Client: My target is a HEPN domain-containing protein from Methanoculleus, possibly just one domain of it, and my binder is a nanobody.

Target sequence: MSYKFQACLSRRGVVKRPASRATVERELAEAKGDLDSAKKSLLESDYKWTIIKAYYSMFHACKSLLFSAGYVEKSHECLIAAIEELFTDRGILPPAIVSDLR

Starting nanobody: QVQLVESGGGLVQAGGSLRLSCAVSGRTSDIILAGWFRQAPGKEREFVATIIVGLGVTLYADSVKGRFTISRDTAKNMVFLQMNSLKIEDTALYYCAVARSSFSSGRPITDDDIYWGQGTQVTVSS

What is the site like?

Consultant: It is mostly helical, with adjoining loops and a little strand. Target Leu65, Phe87, Ile92, Leu93 and Pro94 offer nonpolar surface, Arg21 and Arg90 bring positive charge, and Ser68 to Gly70 expose backbone for hydrogen bonding. Every structure and binding effect here comes from computation, not measurement. Numbering runs sequentially along each chain, without an antibody scheme. Edits are always to the nanobody, and each mutant is compared with the template, the best design so far.

Client: What happens with Ile52 to Glu and Ile114 to Leu?

Consultant: The pair is predicted to be very damaging. In the template, Ile52 in CDR2 grazes target Met58, Ala61 and Leu65, while Ile114 in CDR3 rests against target Arg90 and Ile92. The mutant has no reliable placement. A carboxylate beside nonpolar residues is a plausible cause, but the edits cannot be separated.

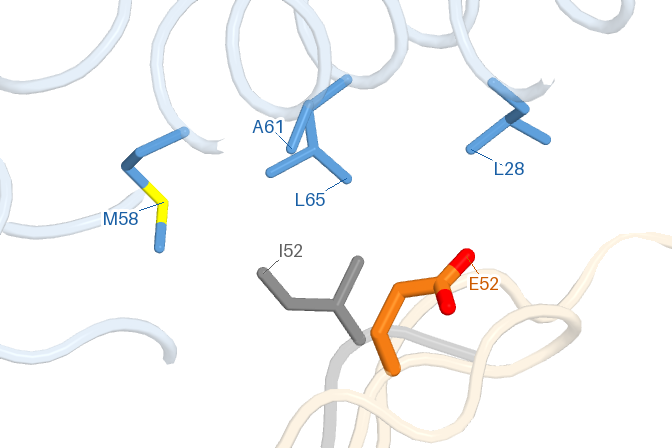
Ile52 to Glu, overlaid on the template's pose near target Leu28, Met58, Ala61 and Leu65, with the old side chain gray, the new one orange and target residues blue. Here and below, any dashes link polar atoms that lie close in one sampled model; a bond that most other predictions lack is treated as absent in the text.

Client: And Asp30 to Glu, Phe103 to His and Ile109 to Lys?

Consultant: By the model, this mutant is far less likely to bind, and its position is uncertain. Asp30 in CDR1 normally forms a salt bridge with target Arg21. In CDR3, Phe103 covers target Ala19, Ser20, Arg21 and Val24, and Ile109 lies against target Ala69, their backbones hydrogen bonded. Glu keeps the charge, so the two more polar replacements may matter more.

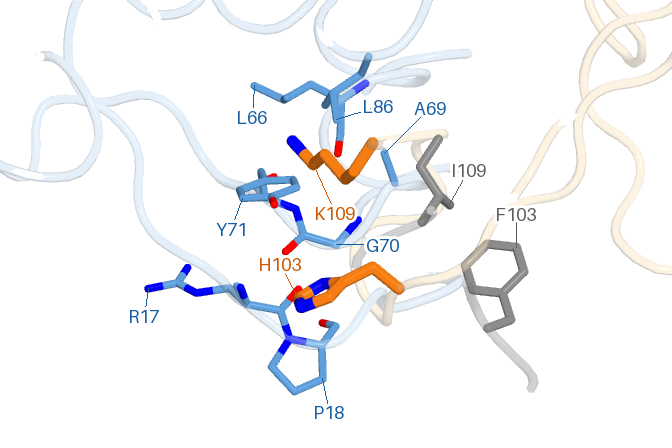
Phe103 to His and Ile109 to Lys, overlaid on the template's pose near target Arg17, Pro18, Ala69 and Tyr71.

Client: What about Ala97 to Met?

Consultant: That is predicted to be advantageous. Ala97, at the base of CDR3, only just reaches target Ile92, whereas Met sits firmly against it. The longer nonpolar side chain probably fills spare room. This mutant becomes the template.

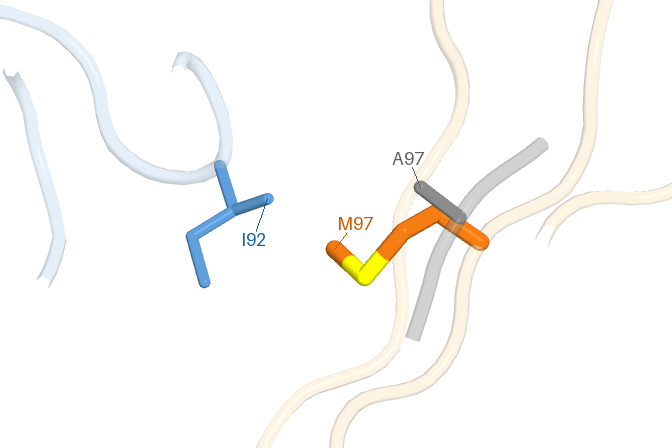
Ala97 to Met beside target Ile92.

Client: Suppose Met97 goes to Ala, with Asp112 to Glu.

Consultant: Binding is much less likely, by the model, with no dependable arrangement. The reversal removes the side chain that meets target Ile92. Asp112 in CDR3 has no lasting target contact, so the contacts do not reveal its part in the drop.

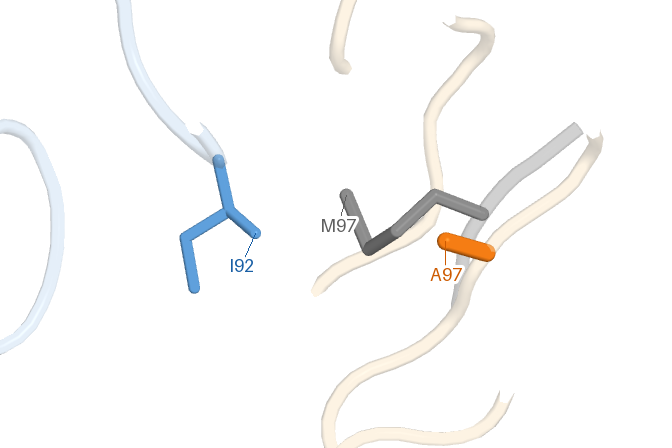
Met97 to Ala beside target Ile92.

Client: How do Asp30 to Thr and Leu55 to His fare?

Consultant: They are predicted to be strongly damaging, and the complex is poorly defined. Thr cannot make the salt bridge to target Arg21. Leu55 in CDR2 leans on target Ala31 and Lys32, where a polar ring may fit less well. Either edit could be responsible.

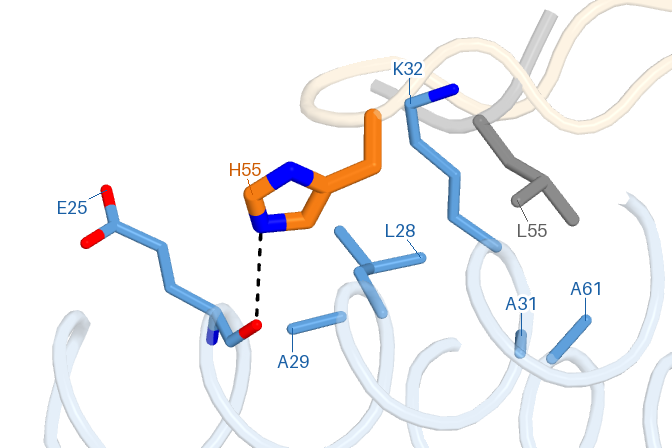
Leu55 to His near target Leu28, Ala31 and Lys32.

Client: And Val57 to Thr with Ala99 to Leu?

Consultant: This mutant is more likely to bind, by the model. Ala99 in CDR3 merely brushes target Ile92, while Leu reaches target Phe87, a natural hydrophobic partner. Thr57 in CDR2 keeps Val's faint contact with target Leu35 and adds one with Met58. Binder Ile32 loses contact with target Leu65. Leu99 seems the likelier contributor, though it is not isolated. Both edits join Met97 in the template.

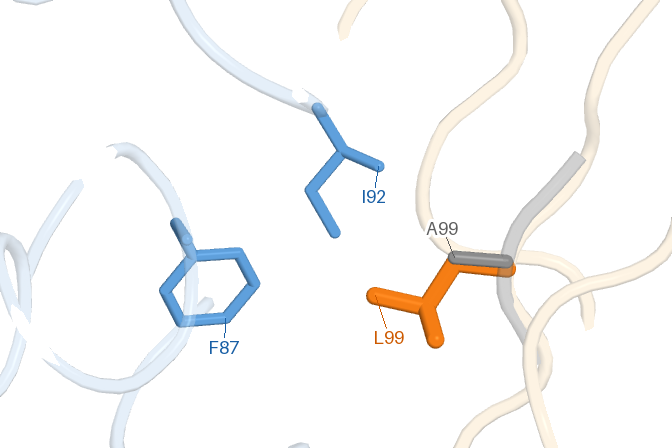
Ala99 to Leu near target Phe87 and Ile92.

Client: What does Ile109 to Gly do?

Consultant: It is predicted to be highly damaging. Both the close fit and the backbone hydrogen bond with target Ala69 disappear, leaving glancing contacts with target Ala69, Leu86 and Arg90. Binder Pro108 also leaves target Lys16, although binder Ile114 gains contact with target Arg90. Gly can still form backbone bonds, so I infer that the Ile side chain helps hold the loop in position.

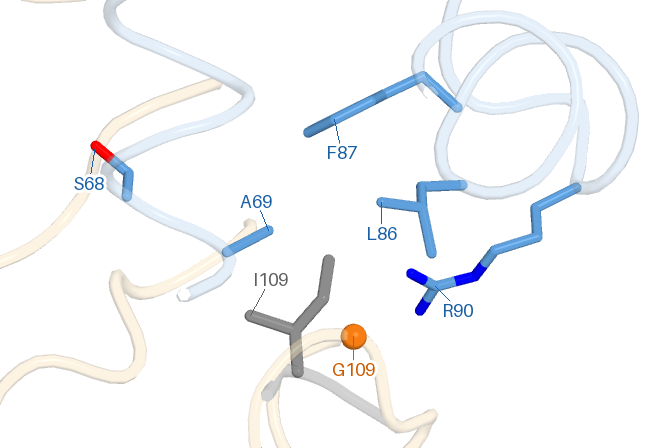
Ile109 to Gly near target Ala69, Leu86, Phe87 and Arg90.

Client: Then Asp30 to Gln and Pro108 to Asp?

Consultant: The model finds binding far less likely and settles on no clear placement. Gln removes the charge facing target Arg21. Pro108 in CDR3 nestles against target Lys16 and Tyr71. Asp might seem a good partner for that lysine, but it gives up nonpolar surface and proline's rigidity.

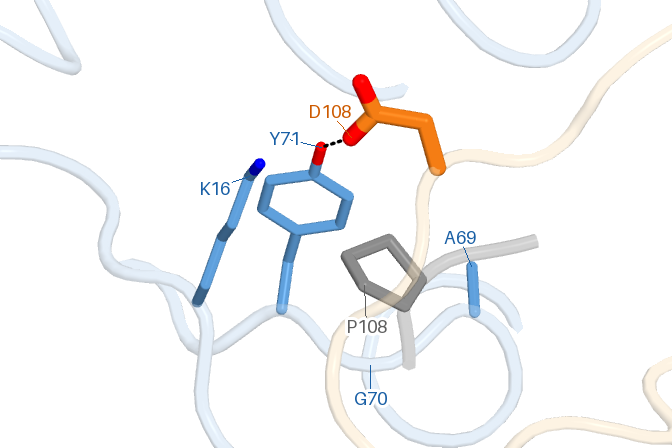
Pro108 to Asp near target Lys16, Gly70 and Tyr71.

Client: What of Phe103 to Asp, Pro108 to Ile and Thr110 to Asp?

Consultant: The combination is predicted to be severely damaging, leaving no trustworthy complex. Asp103 lacks the ring that spans target Ala19 to Arg21 and Val24, and Ile108 changes the shape facing target Lys16 and Tyr71. Thr110 only skims target Arg90, and offering that arginine an acid does not rescue the mutant.

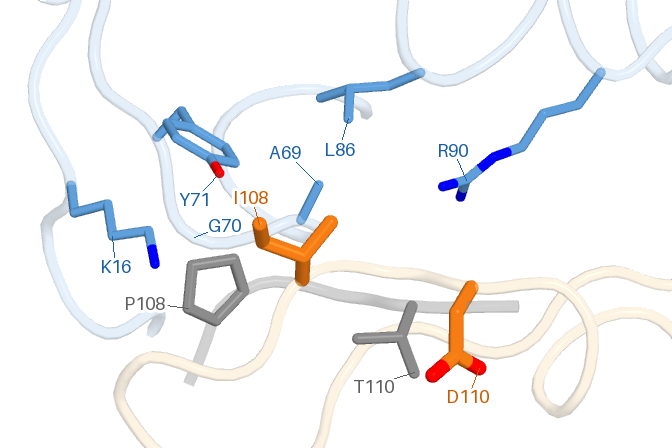
Pro108 to Ile and Thr110 to Asp near target Lys16, Tyr71, Leu86 and Arg90.

Client: How about Asp30 to Phe with Thr57 to Gln?

Consultant: By the model, it is much less likely to bind. Phe30 lies against target Arg21 but cannot pair with its charge, while Gln57 makes fuller contact with target Met58 than Thr does. The lost salt bridge is a reasonable suspect, though every Asp30 replacement has come with other edits.

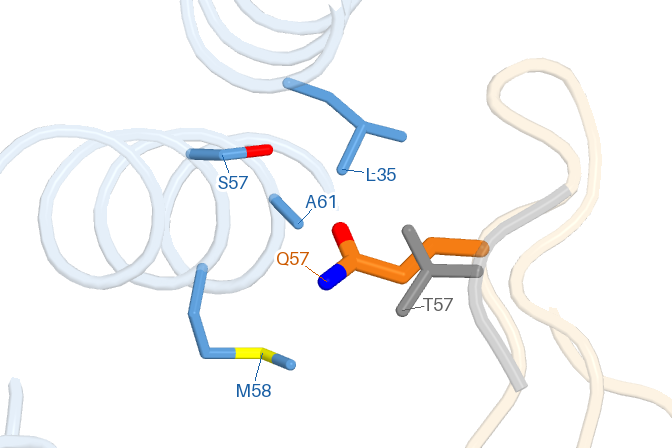
Thr57 to Gln near target Leu35, Ser57, Met58 and Ala61.

Client: And Met97 to Ala, Arg100 to Leu and Pro108 to Val?

Consultant: Together they are predicted to be advantageous. Val108 keeps proline's contacts with target Lys16 and Tyr71 and adds Gly70. Ala97 gives up target Ile92, and framework Phe37 loses target Gly91, so Met97 is dispensable in this setting. Neither Arg nor Leu at 100 steadily touches the target, so any effect there is presumably indirect. No edit can take sole credit, and all three enter the template.

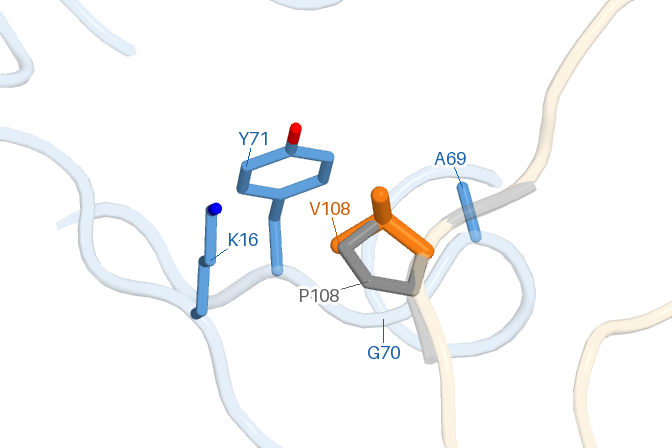
Pro108 to Val near target Lys16, Ala69, Gly70 and Tyr71.

Client: What about Ser29 to Arg, Gly106 to Thr and Asp111 to Leu?

Consultant: This mutant is far less likely to bind, by the model. Leu111 trades a salt bridge with target Arg90 for contact with target Ala69 and Phe87. Unlike the lightly touching Ser, Arg29 makes a backbone hydrogen bond to target Arg21, but brings like charges together. Thr106 loses Gly's slight contact with target Pro18. The nanobody shifts, with Phe103 leaving target Ala19 and Ser20, and Phe47 leaving target Leu93. Poorer charge matching at both arginines may explain it.

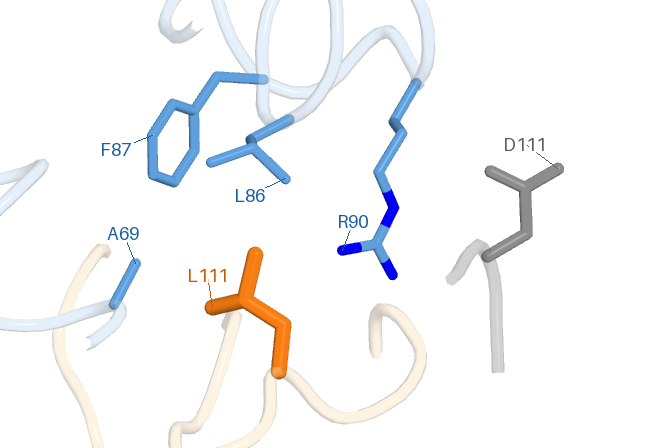
Asp111 to Leu near target Ala69, Phe87 and Arg90, with the template overlaid on the mutant's pose.

Client: And Thr110 to Tyr by itself?

Consultant: It is predicted to be very damaging. Where Thr skims target Arg90, Tyr hydrogen bonds to target Glu85, meets Leu86 and makes a backbone hydrogen bond to Arg90. Binder Leu59 gains contact with target Ile97, while binder Ile52 loses target Leu65. These mostly added contacts do not explain the result.

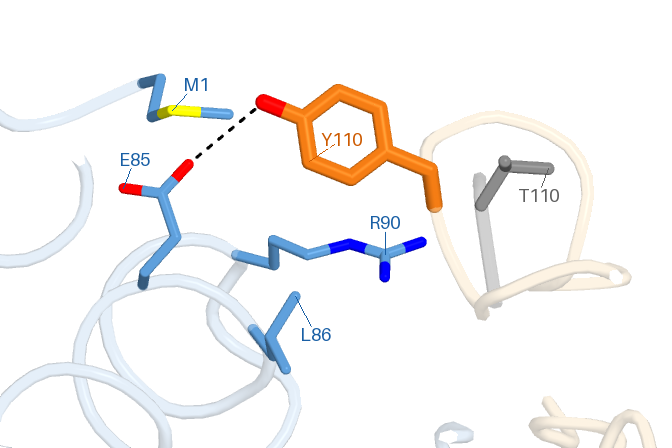
Thr110 to Tyr near target Glu85, Leu86 and Arg90.

Client: What happens with Ile32 to Gln?

Consultant: That edit alone makes binding much less likely, by the model, and no convincing complex emerges. Ile32 in CDR1 sits against target Ser68, near target Val24 and Leu65. A flexible polar amide probably suits that largely nonpolar spot poorly, or supports the loop less well.

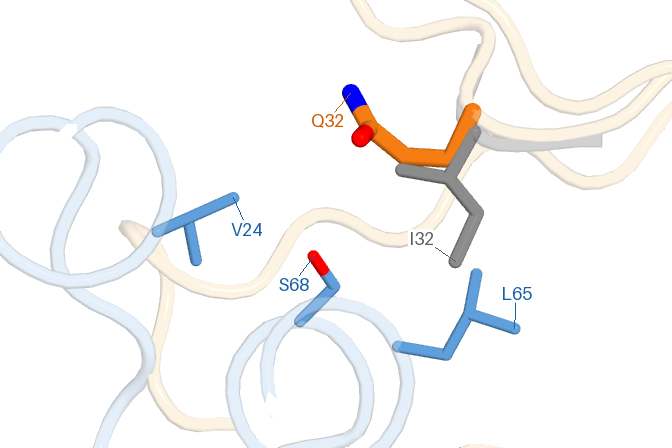
Ile32 to Gln, overlaid on the template's pose near target Val24, Leu65 and Ser68.

Client: How do Leu99 to Tyr and Ile109 to Tyr compare?

Consultant: The pair is predicted to be strongly damaging. Tyr99 keeps target Phe87 and hydrogen bonds to target Ser68 and Ala69, but loses the Ile92 contact that Leu has in this template. Tyr109 retains the backbone bond to target Ala69 and also reaches Leu86 and Arg90. Binder Ile52 again loses target Leu65. Perhaps the bulky rings disturb the hydrophobic fit more than their new bonds repay.

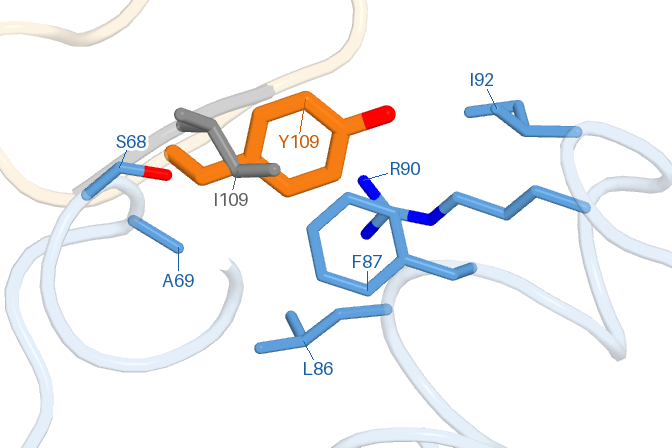
Ile109 to Tyr near target Ala69, Leu86, Phe87 and Arg90.

Client: And Leu33 to Pro with Ile109 to Leu?

Consultant: Binding becomes far less likely, by the model, and the placement is unresolved. Leu33 in CDR1 fits against target Leu65, Phe87 and Leu93. Pro is shorter and constrains the backbone, which could spoil that fit. The milder edit facing target Ala69 cannot be judged separately.

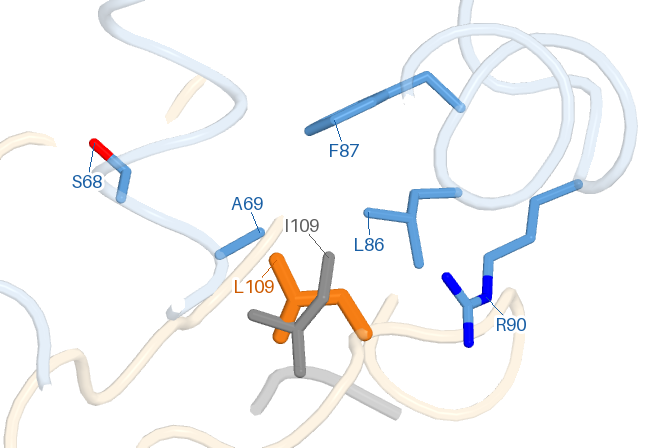
Ile109 to Leu, overlaid on the template's pose near target Ala69, Leu86 and Phe87.

Client: What about Ile32 to Val, Phe103 to Tyr and Gly106 to Asp?

Consultant: They are predicted to be highly damaging, with no firm arrangement. Val shortens the side chain meeting target Ser68, Tyr adds a hydroxyl to the ring beside target Arg21 and Val24, and Asp replaces a flexible Gly near target Pro18. Any of these could upset a close fit.

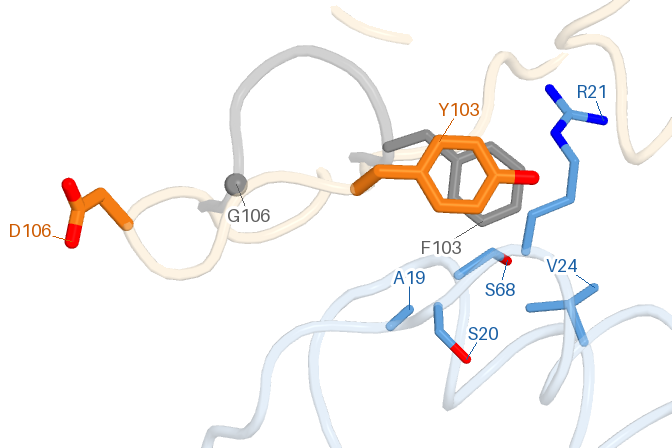
Phe103 to Tyr and Gly106 to Asp near target Ala19, Ser20, Arg21 and Val24.

Client: Suppose Phe103 to Tyr comes with Ser101 to Glu.

Consultant: By the model, that is much less likely to bind, and its position is unclear. Ser101 tucks against target Ser68 and hydrogen bonds to its backbone. Glu is larger and cannot ordinarily donate such a bond. Tyr103 appears in both this mutant and the previous one, which raises suspicion without isolating it.

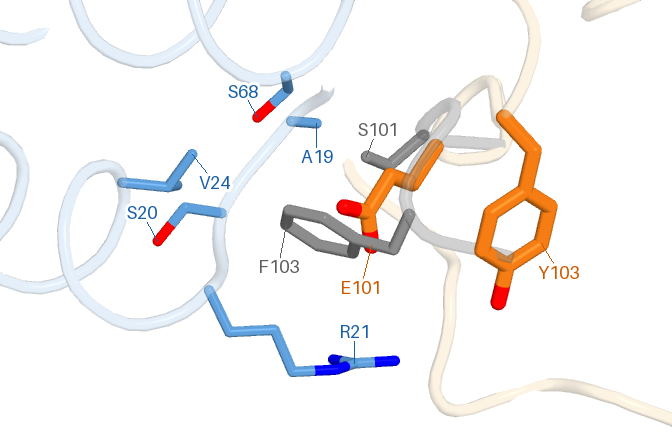
Phe103 to Tyr and Ser101 to Glu, overlaid on the template's pose near target Arg21, Val24 and Ser68.

Client: And Leu55 to Tyr, Ser102 to Val and Val108 to Leu?

Consultant: This set is predicted to be very damaging. Tyr55 keeps target Lys32 but loses Ala31, and Leu108 keeps target Lys16 and Tyr71 but loses Gly70. Val102 turns light contacts into a backbone hydrogen bond with target Ser68 and a closer fit to Ala69. Binder Thr50 gains target Leu93, while binder Phe103 trades target Ala19 and Ser20 for Ser68. The larger side chains may displace the loops.

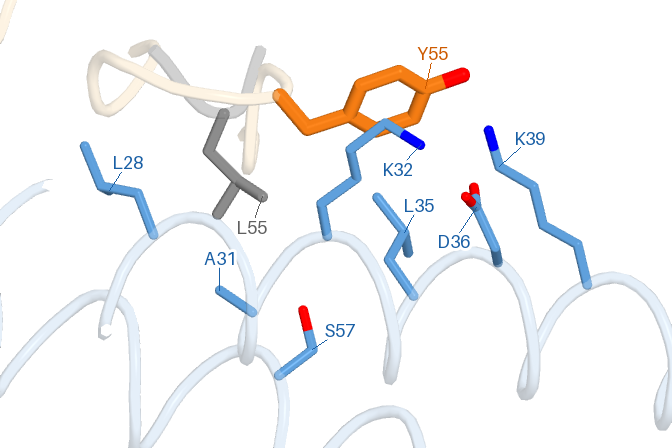
Leu55 to Tyr near target Leu28, Ala31, Lys32 and Leu35.

Client: Which design comes out best overall?

Consultant: It is the template carrying Val57 to Thr, Ala99 to Leu, Arg100 to Leu and Pro108 to Val, with position 97 back to Ala. By the model, it is far more likely to bind than the starting nanobody, and its interface is confidently predicted.

Final nanobody: QVQLVESGGGLVQAGGSLRLSCAVSGRTSDIILAGWFRQAPGKEREFVATIIVGLGTTLYADSVKGRFTISRDTAKNMVFLQMNSLKIEDTALYYCAVLLSSFSSGRVITDDDIYWGQGTQVTVSS

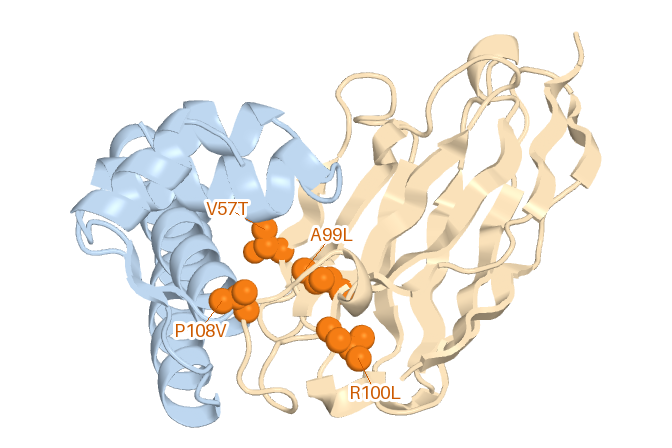
The whole final complex, with the target pale blue, the nanobody pale orange and side chains that differ from the start as orange spheres.

Client: So what does this target want from a binder?

Consultant: The predictions favor nonpolar coverage of target Leu65, Phe87, Ile92, Leu93 and Pro94, supplied by binder Leu33, Phe37, Phe47, Ile52, Leu59, Leu99 and Ile114. They also favor Phe103 against target Ala19 to Arg21 and Val24, Leu55 at target Ala31 and Lys32, and a compact Val108 at target Lys16, Gly70 and Tyr71. Binder Asp30 and Asp111 supply acids for target Arg21 and Arg90. Along target Ser68 and Ala69, the preference is for Ile32, a small hydrogen bond donor at 101, and Ile109 with its backbone bond.

The clearest things to avoid, each predicted to be damaging alone, are Gln at binder position 32, Gly at 109 and Tyr at 110. Combined edits suggest, less certainly, avoiding loss of either salt bridge, positive charge near target Arg21, and polar or oversized replacements in the nonpolar patches. Extra contacts alone do not make binding more likely in these predictions.